# Editing a minibinder against an Aha1-like protein

The target is Activator of Hsp90 ATPase homolog 1-like protein from Olivibacter, possibly a single domain of it: MKRRGKLSLINRTVYDWIKTSQKNDHMARWQFPEIIPAKSSVEVFIEWKKNENICLLGDNFINYVLFGSRDRSFQIKTSSFDFCDLEIHFLNLKTSRHPVGSVLSLGWTKSDMTEFTLSGTADEFEVKSPIH

The starting binder has 88 residues: PSRYAGMSREEIEREFKRMMAYKKAKHKEMRSDLISDAEEEIRAKGLKPGEPEYNAVIGGLLTDLVLLPLMYVFVTLKIRREYRRALQ

This is the structural model for those sequences.
Amino acid sequence: MKRRGKLSLINRTVYDWIKTSQKNDHMARWQFPEIIPAKSSVEVFIEWKKNENICLLGDNFINYVLFGSRDRSFQIKTSSFDFCDLEIHFLNLKTSRHPVGSVLSLGWTKSDMTEFTLSGTADEFEVKSPIH
Amino acid sequence: PSRYAGMSREEIEREFKRMMAYKKAKHKEMRSDLISDAEEEIRAKGLKPGEPEYNAVIGGLLTDLVLLPLMYVFVTLKIRREYRRALQ
Repeated sequence: MKRRGKLSLINRTVYDWIKTSQKNDHMARWQFPEIIPAKSSVEVFIEWKKNENICLLGDNFINYVLFGSRDRSFQIKTSSFDFCDLEIHFLNLKTSRHPVGSVLSLGWTKSDMTEFTLSGTADEFEVKSPIH
Repeated sequence: PSRYAGMSREEIEREFKRMMAYKKAKHKEMRSDLISDAEEEIRAKGLKPGEPEYNAVIGGLLTDLVLLPLMYVFVTLKIRREYRRALQ
């Protein structure tokens, strides 16, 4: 993807995902729902500003907390010099393959689509994405 | 915060190779798309050489074509550094 894409956020957990904060310095579209209910999914369209054709500058982010999970949380982030790619930062959350504080890179398919799926309960979370 | 946290050596090597191949393909795709998109904007808007908007489209394209390979080098160096640290 050069500048825009569709991100599927798939909540297969028992916790609602509540937006706590976001930052948008470089995006034309960076609109995330306030709540992604338990056992639901949403599609989020993202797009860098017209003058950001190579997505050179980053530090756009969105934070979600898993409500009722003792403040487990993750961040979806762009980084400067990273080819319009997204990262998931596991802030206060671990999965079977990703410890607390770790990072997962989301790559884009040729159809400019990616996904982040979180499933499981309590401390037995699992993650799925097209690149992993 | 590590990309390779919780991975075996075999998983680290597989992930590194996958990431390197992905970034290489993305570099080629983005370069091609930059050129195609500039050509399409010129065609769709009927822009002619010498017009301010034509010059802006071409100038932006040339800037991106210079910066893109630098970004590719920077990204691959970062990925290689993370890989080396994970194998320590």

The site is mostly loops, where the target exposes hydrophobic Ile54, Leu56, Phe81 and Phe83 beside acidic Asp82 and Asp85. The binder meets it mainly with two helices. Nothing here has been made or assayed; all structures and outcomes are computed. Each mutant is compared with the incumbent, the best design so far.

## Arg18Thr and Leu34Glu

Problem: What verdict would you give Arg18Thr with Leu34Glu?

Solution: Favourable; predicted binding goes up. In helix 1, Thr18 only grazes target Ile131, where arginine packed. Glu34 still rests on target Ile54 but leaves Asn53. Elsewhere, binder Glu15 gains a hydrogen bond to target His132, and binder Met30 reaches target Cys84. These indirect gains may explain the result, though neither edit can be credited alone. This mutant becomes the incumbent.

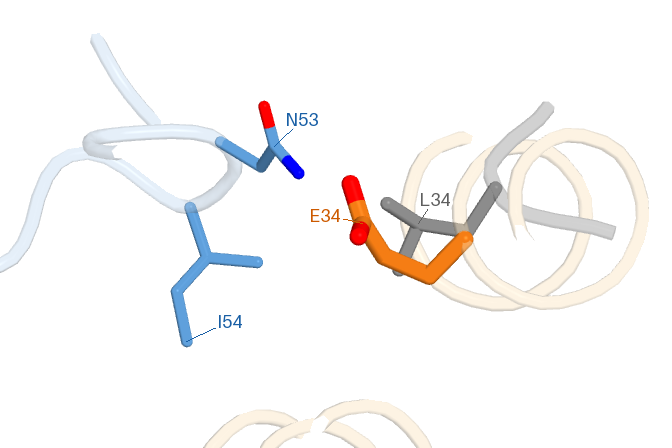
Leu34Glu beside target Asn53 and Ile54, with the old side chain gray, the new one orange and target residues blue. The close-ups each come from a single predicted structure, whose polar contacts are dashed; only those that persist from model to model count as bonds in the text.

## Phe74Met and Val75Ser

Problem: Is binding worse or better with Phe74Met and Val75Ser?

Solution: Far worse, by prediction. In helix 2, Met74 still lies against target Phe81, while Ser75 hydrogen-bonds to Asp82 and touches Phe83. The new bond apparently cannot repay the loss of an aromatic ring and a nonpolar side chain.

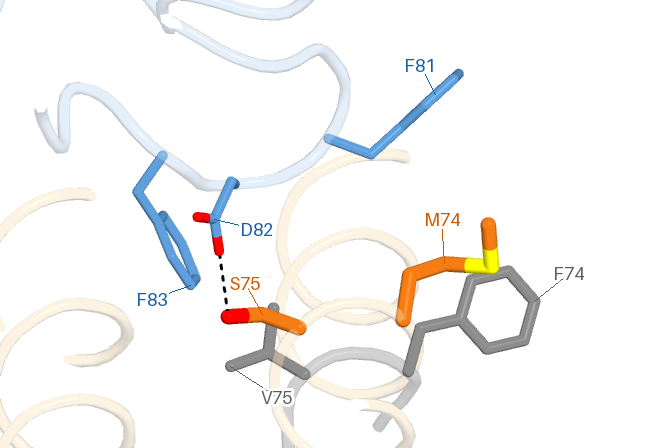
Phe74Met and Val75Ser with target Phe81, Asp82 and Phe83.

## Glu15Met and Leu68Glu

Problem: How would binding shift if the binder took on Glu15Met and Leu68Glu?

Solution: It would likely weaken sharply, and no reliable pose emerges. Methionine cannot reproduce Glu15's hydrogen bond to target His132. Leu68, in helix 2, sat against target Ile54 and Phe83, probably a costly place for a charge.

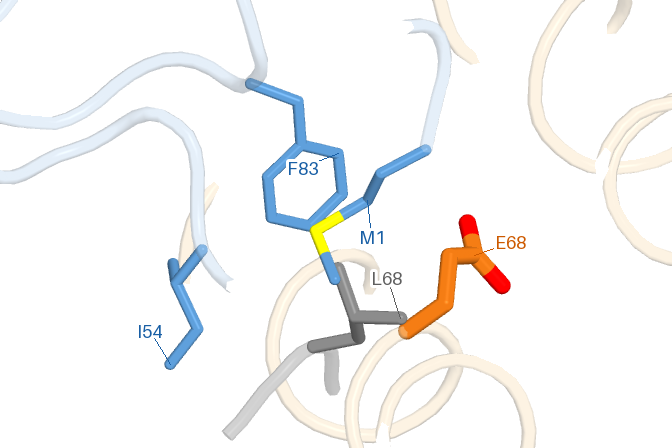
Leu68Glu with target Met1, Ile54 and Phe83.

## Leu68Val and Met71Leu

Problem: Do Leu68Val and Met71Leu leave the target bound more firmly?

Solution: No, much less firmly in the model. The shorter Val68 loses target Ile54 and hardly reaches Phe83. Leu71 keeps methionine's partners, target Phe81, Asp82 and Phe83, and adds Ile54, but binder Glu34 and Asp64 both leave Ile54. Hydrophobicity alone seems insufficient without the right shape.

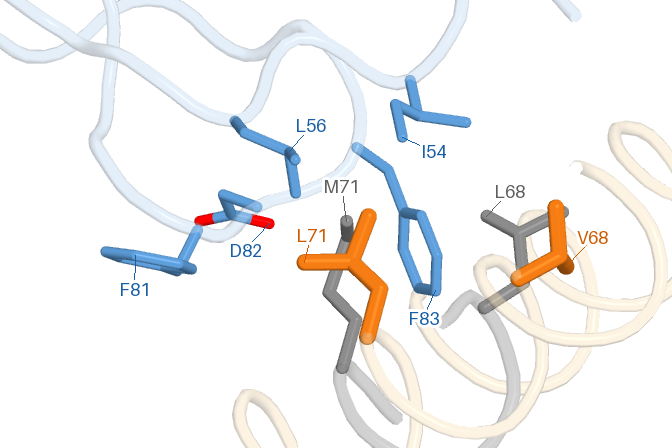
Leu68Val and Met71Leu with target Ile54, Phe81 and Phe83.

## Pro1Lys and Met30Leu

Problem: What is your verdict on Pro1Lys with Met30Leu?

Solution: Unfavourable; computed binding goes down. At the binder's tip, Lys1 only brushes target Ser102, where proline packed. Met30 spanned target Ile54, Phe83 and Cys84, whereas branched leucine keeps only Phe83. A new salt bridge from binder Asp33 to target Lys2 apparently fails to compensate.

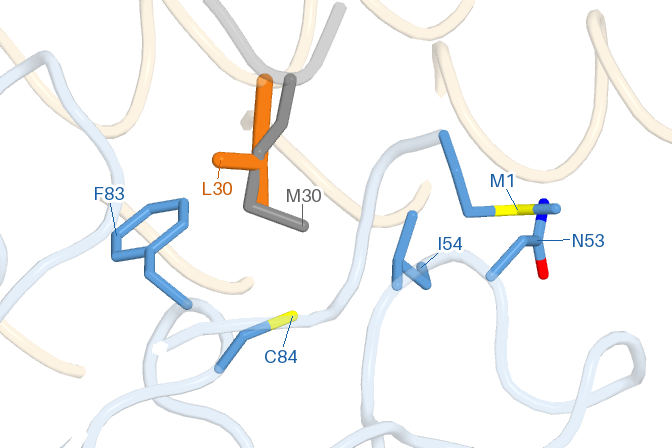
Met30Leu with target Ile54, Phe83 and Cys84.

## Met71Gly and Phe74Tyr

Problem: Is binding worse or better with Met71Gly and Phe74Tyr?

Solution: Predicted binding is much worse. Tyr74 still packs on target Phe81, but Gly71 scarcely meets Phe81 or Phe83. Glycine probably leaves a cavity and may loosen helix 2, although the tyrosine could share the blame.

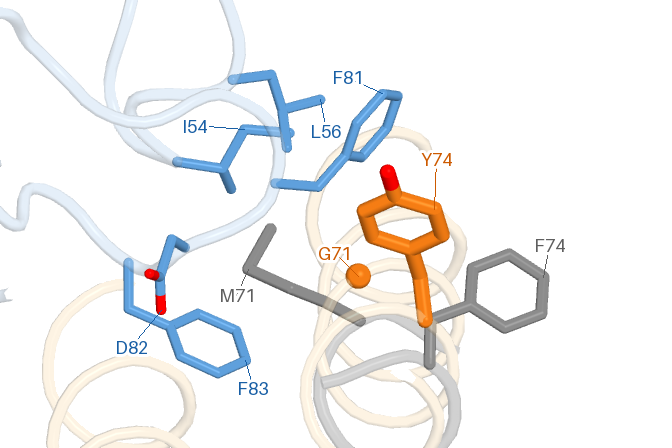
Met71Gly and Phe74Tyr with target Phe81, Asp82 and Phe83.

## Arg3Leu and Leu70Tyr

Problem: How would binding respond to Arg3Leu and Leu70Tyr?

Solution: It would probably fall steeply, with no dependable placement. Binder Arg3, in the opening loop, only skimmed target Ser105 and His132, and binder Leu70 only skimmed target Phe81. Such faint contacts do not explain the loss.

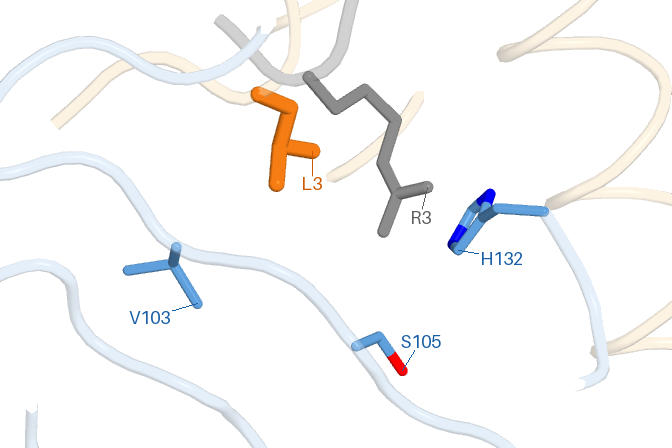
Arg3Leu near target Val103, Ser105 and His132.

## Tyr22Trp and Lys23Trp

Problem: Would Tyr22Trp and Lys23Trp hold the target more firmly than the incumbent does?

Solution: No, far less firmly by prediction, and the pose is uncertain. In helix 1, Tyr22 hydrogen-bonded to target Asp85 and the Trp108 backbone while packing on Gly107 and Ile131. Lys23 formed salt bridges with target Asp82 and Asp85. Tryptophans supply neither the hydroxyl nor the charge, and may crowd this polar patch.

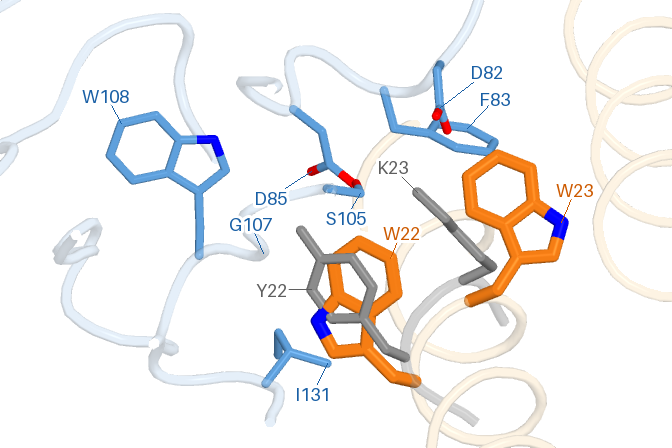
Tyr22Trp and Lys23Trp, laid onto the earlier design's pose, with target Asp82, Asp85 and Trp108.

## Tyr22His and Tyr72Ile

Problem: How would you judge Tyr22His with Tyr72Ile?

Solution: Unfavourable; modelled binding drops. His22 keeps only target Ile131, perhaps being too short for tyrosine's hydrogen bonds. Ile72, in helix 2, still touches target Phe83, but the binder shifts and its Met30 leaves target Ile54 and Cys84.

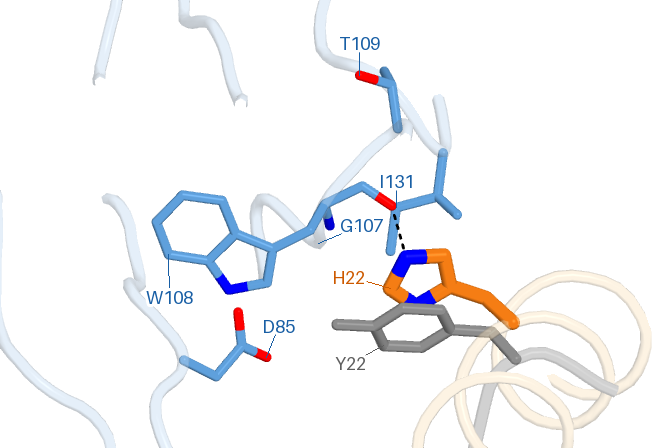
Tyr22His with target Asp85, Trp108 and Ile131.

## Asp64Asn and Leu68Lys

Problem: Is binding worse or better with Asp64Asn and Leu68Lys?

Solution: Far worse, as computed. Both helix 2 positions lose target Ile54: Asn64 just grazes Asn53, and Lys68 keeps only Phe83. The binder moves, pulling its Met30 off both hydrophobic residues. Position 68 seems to suit a positive charge no better than a negative one.

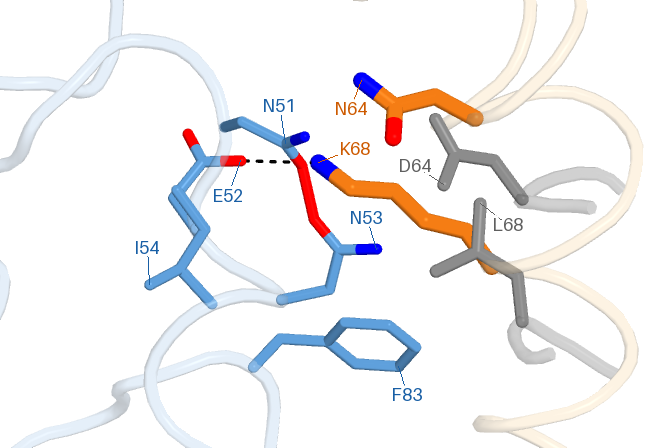
Asp64Asn and Leu68Lys with target Asn53, Ile54 and Phe83.

## Arg3Phe and Lys23Tyr

Problem: How would binding shift with Arg3Phe and Lys23Tyr?

Solution: It would likely weaken greatly, and the binder finds no convincing position. Its Arg3 made little contact, so the more evident loss is Lys23's pairing with target Asp82 and Asp85, which neutral tyrosine cannot replace.

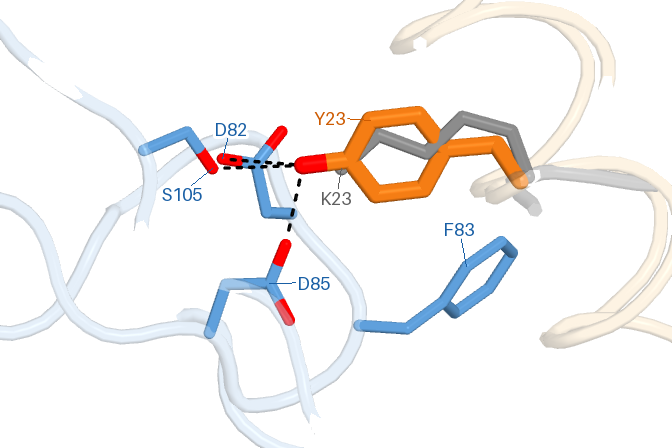
Lys23Tyr with target Asp82, Phe83 and Asp85.

## Glu15Asp and Lys23Leu

Problem: Do Glu15Asp and Lys23Leu give a firmer grip on the target?

Solution: No, a much looser one is predicted, without a trustworthy pose. Aspartate keeps Glu15's charge but may fall short of target His132. Leucine would leave target Asp82 and Asp85 without their positive partner.

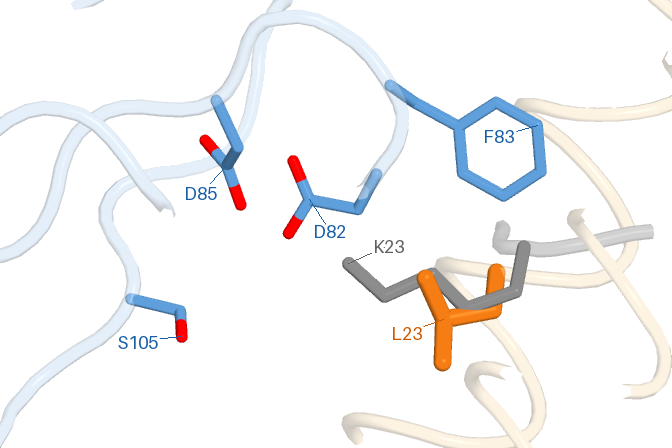
Lys23Leu with target Asp82, Phe83 and Asp85.

## Leu67Glu and Phe74His

Problem: What verdict would you give Leu67Glu with Phe74His?

Solution: Strongly unfavourable; predicted binding falls and the placement is unresolved. In helix 2, Leu67 covered target Ile54 and Leu56, and Phe74 met target Phe81. Both replacements are more polar and presumably harder to bury there.

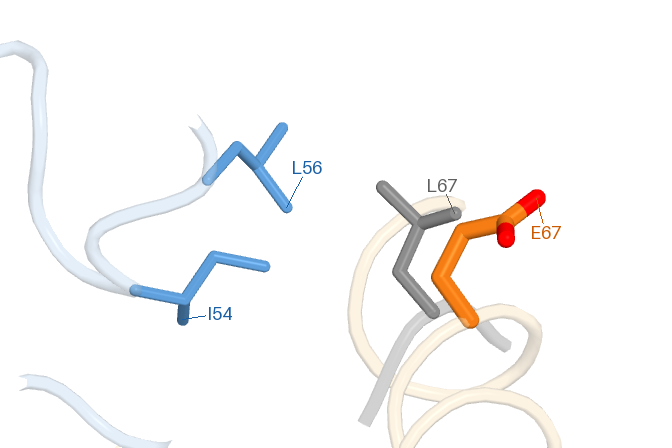
Leu67Glu, laid onto the earlier design's pose, with target Ile54 and Leu56.

## Arg3Met and Phe74Tyr

Problem: Is binding worse or better with Arg3Met and Phe74Tyr?

Solution: Much worse in the model, with no credible pose. Binder Arg3's light touch on target Ser105 and His132 explains little, yet every mutant replacing it has lost its pose. Its charge may matter, or Tyr74's hydroxyl may fit poorly beside target Phe81.

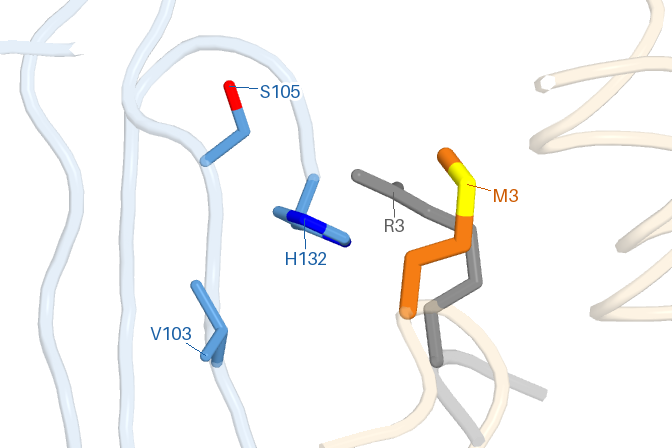
Arg3Met, laid onto the earlier design's pose, near target Val103, Ser105 and His132.

## Lys23Arg and Leu68Ala

Problem: What would happen to binding with Lys23Arg and Leu68Ala?

Solution: It would probably weaken sharply. Arg23 keeps the salt bridge to target Asp82 and touches Phe83, but loses Asp85. Ala68 gives up target Ile54 and Phe83, and the binder shifts. Keeping the charge at 23 is not enough here, perhaps because alanine leaves a hole.

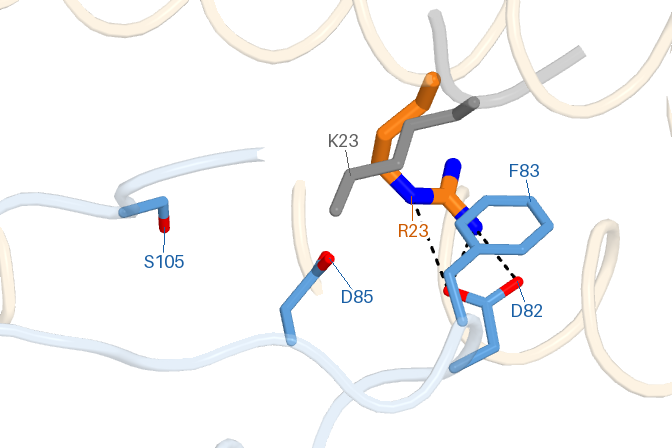
Lys23Arg with target Asp82, Phe83 and Asp85.

## Asp37Tyr and Pro69Ala

Problem: Do Asp37Tyr and Pro69Ala leave the target bound more firmly?

Solution: Yes, more firmly by prediction. Asp37, in helix 1, had no stable partner, whereas tyrosine packs on target Met1. Binder Met30 and Asp33 now engage target Arg3, through packing and a salt bridge respectively. Position 69 has no steady contact either way, but removing proline may steady helix 2. Either edit could be responsible, and both carry forward in the new incumbent.

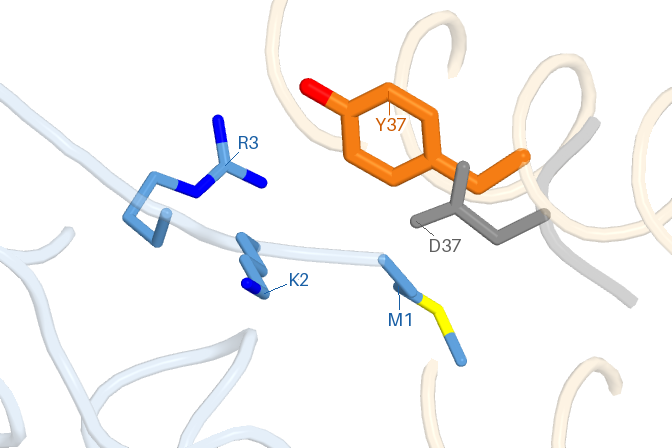
Asp37Tyr with target Met1, Lys2 and Arg3.

## Thr18Arg and Glu34Asp

Problem: What is your verdict on Thr18Arg with Glu34Asp?

Solution: Very unfavourable; computed binding goes down, even though Arg18 hydrogen-bonds to the target's Ile131 backbone and packs on His132. In the incumbent, Glu34 pairs with target Arg3, hydrogen-bonds to Asn53 and rests on Ile54. Asp34 keeps the salt bridge and touches Met1, but loses Asn53 and Ile54, suggesting that length matters. Binder Met30 and Leu67 also lose packing.

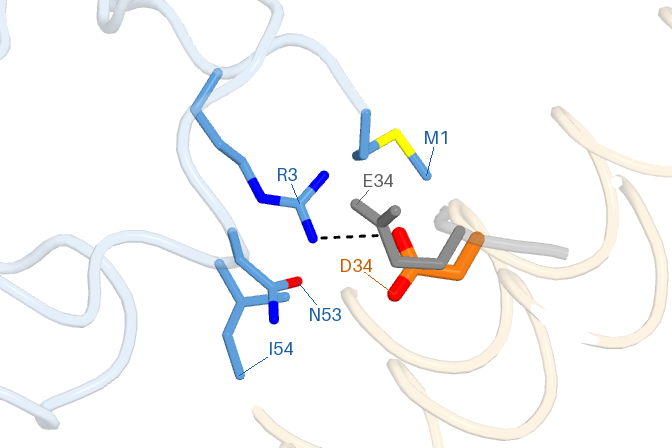
Glu34Asp with target Met1, Arg3, Asn53 and Ile54.

## Met30Phe and Glu34Leu

Problem: Is binding worse or better with Met30Phe and Glu34Leu?

Solution: Far worse by prediction, with the pose in doubt. Flexible Met30 fitted among target Arg3, Ile54, Phe83 and Cys84, where a rigid ring may not. Leucine, tolerated at 34 in the starting design, cannot make glutamate's bonds to target Arg3 and Asn53.

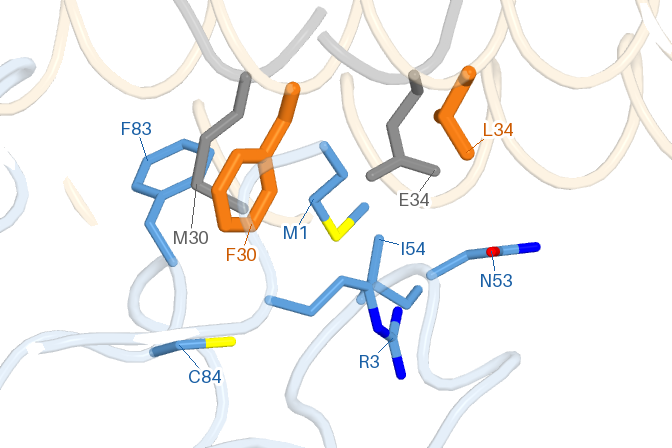
Met30Phe and Glu34Leu with target Arg3, Asn53, Ile54 and Phe83.

## Asp33Thr and Tyr72Ile

Problem: How would binding shift with Asp33Thr and Tyr72Ile?

Solution: It would likely weaken a great deal. Thr33 loses the salt bridge to target Arg3, and Ile72 barely reaches target Phe83, where tyrosine packed. The binder moves, with its Lys26 leaving Phe83 and its Met30 leaving Ile54. Both lost contacts may have helped hold the pose.

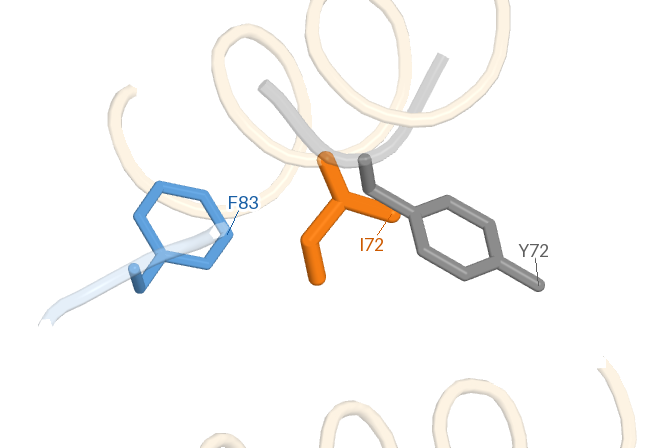
Tyr72Ile beside target Phe83.

## What this target wants

The best design carries Arg18Thr, Leu34Glu, Asp37Tyr and Pro69Ala, and is predicted to bind far better than the start, with a confidently modelled interface: PSRYAGMSREEIEREFKTMMAYKKAKHKEMRSDEISYAEEEIRAKGLKPGEPEYNAVIGGLLTDLVLLALMYVFVTLKIRREYRRALQ

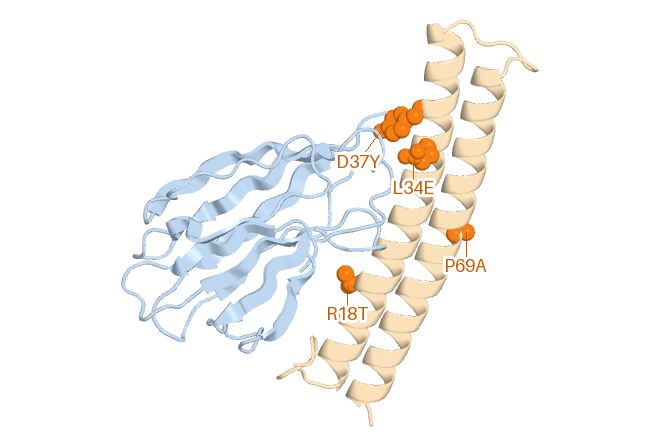
The final complex, with the target pale blue, the binder pale orange and side chains that differ from the start as orange spheres.

Because edits came in pairs, preferences at single positions remain inferences. The predictions favour full-sized hydrophobic side chains over target Ile54, Leu56, Phe81 and Phe83: binder Met30, Leu67, Leu68, Met71, Tyr72, Phe74 and Val75.

Around that core they favour matched polar groups. Binder Lys23 supplies a positive charge for target Asp82 and Asp85, and binder Tyr22 a hydrogen bond to the target's Trp108 backbone. Binder Glu15 pairs with target Arg97 and His132. At the target's N-terminus, acidic binder Asp33 and Glu34 meet Arg3, while aromatic Tyr37 covers Met1.

The predictions disfavour shrinking or charging the hydrophobic core, neutralising binder position 23, shortening the glutamates at 15 and 34, and replacing the binder's own Arg3 with a hydrophobic residue.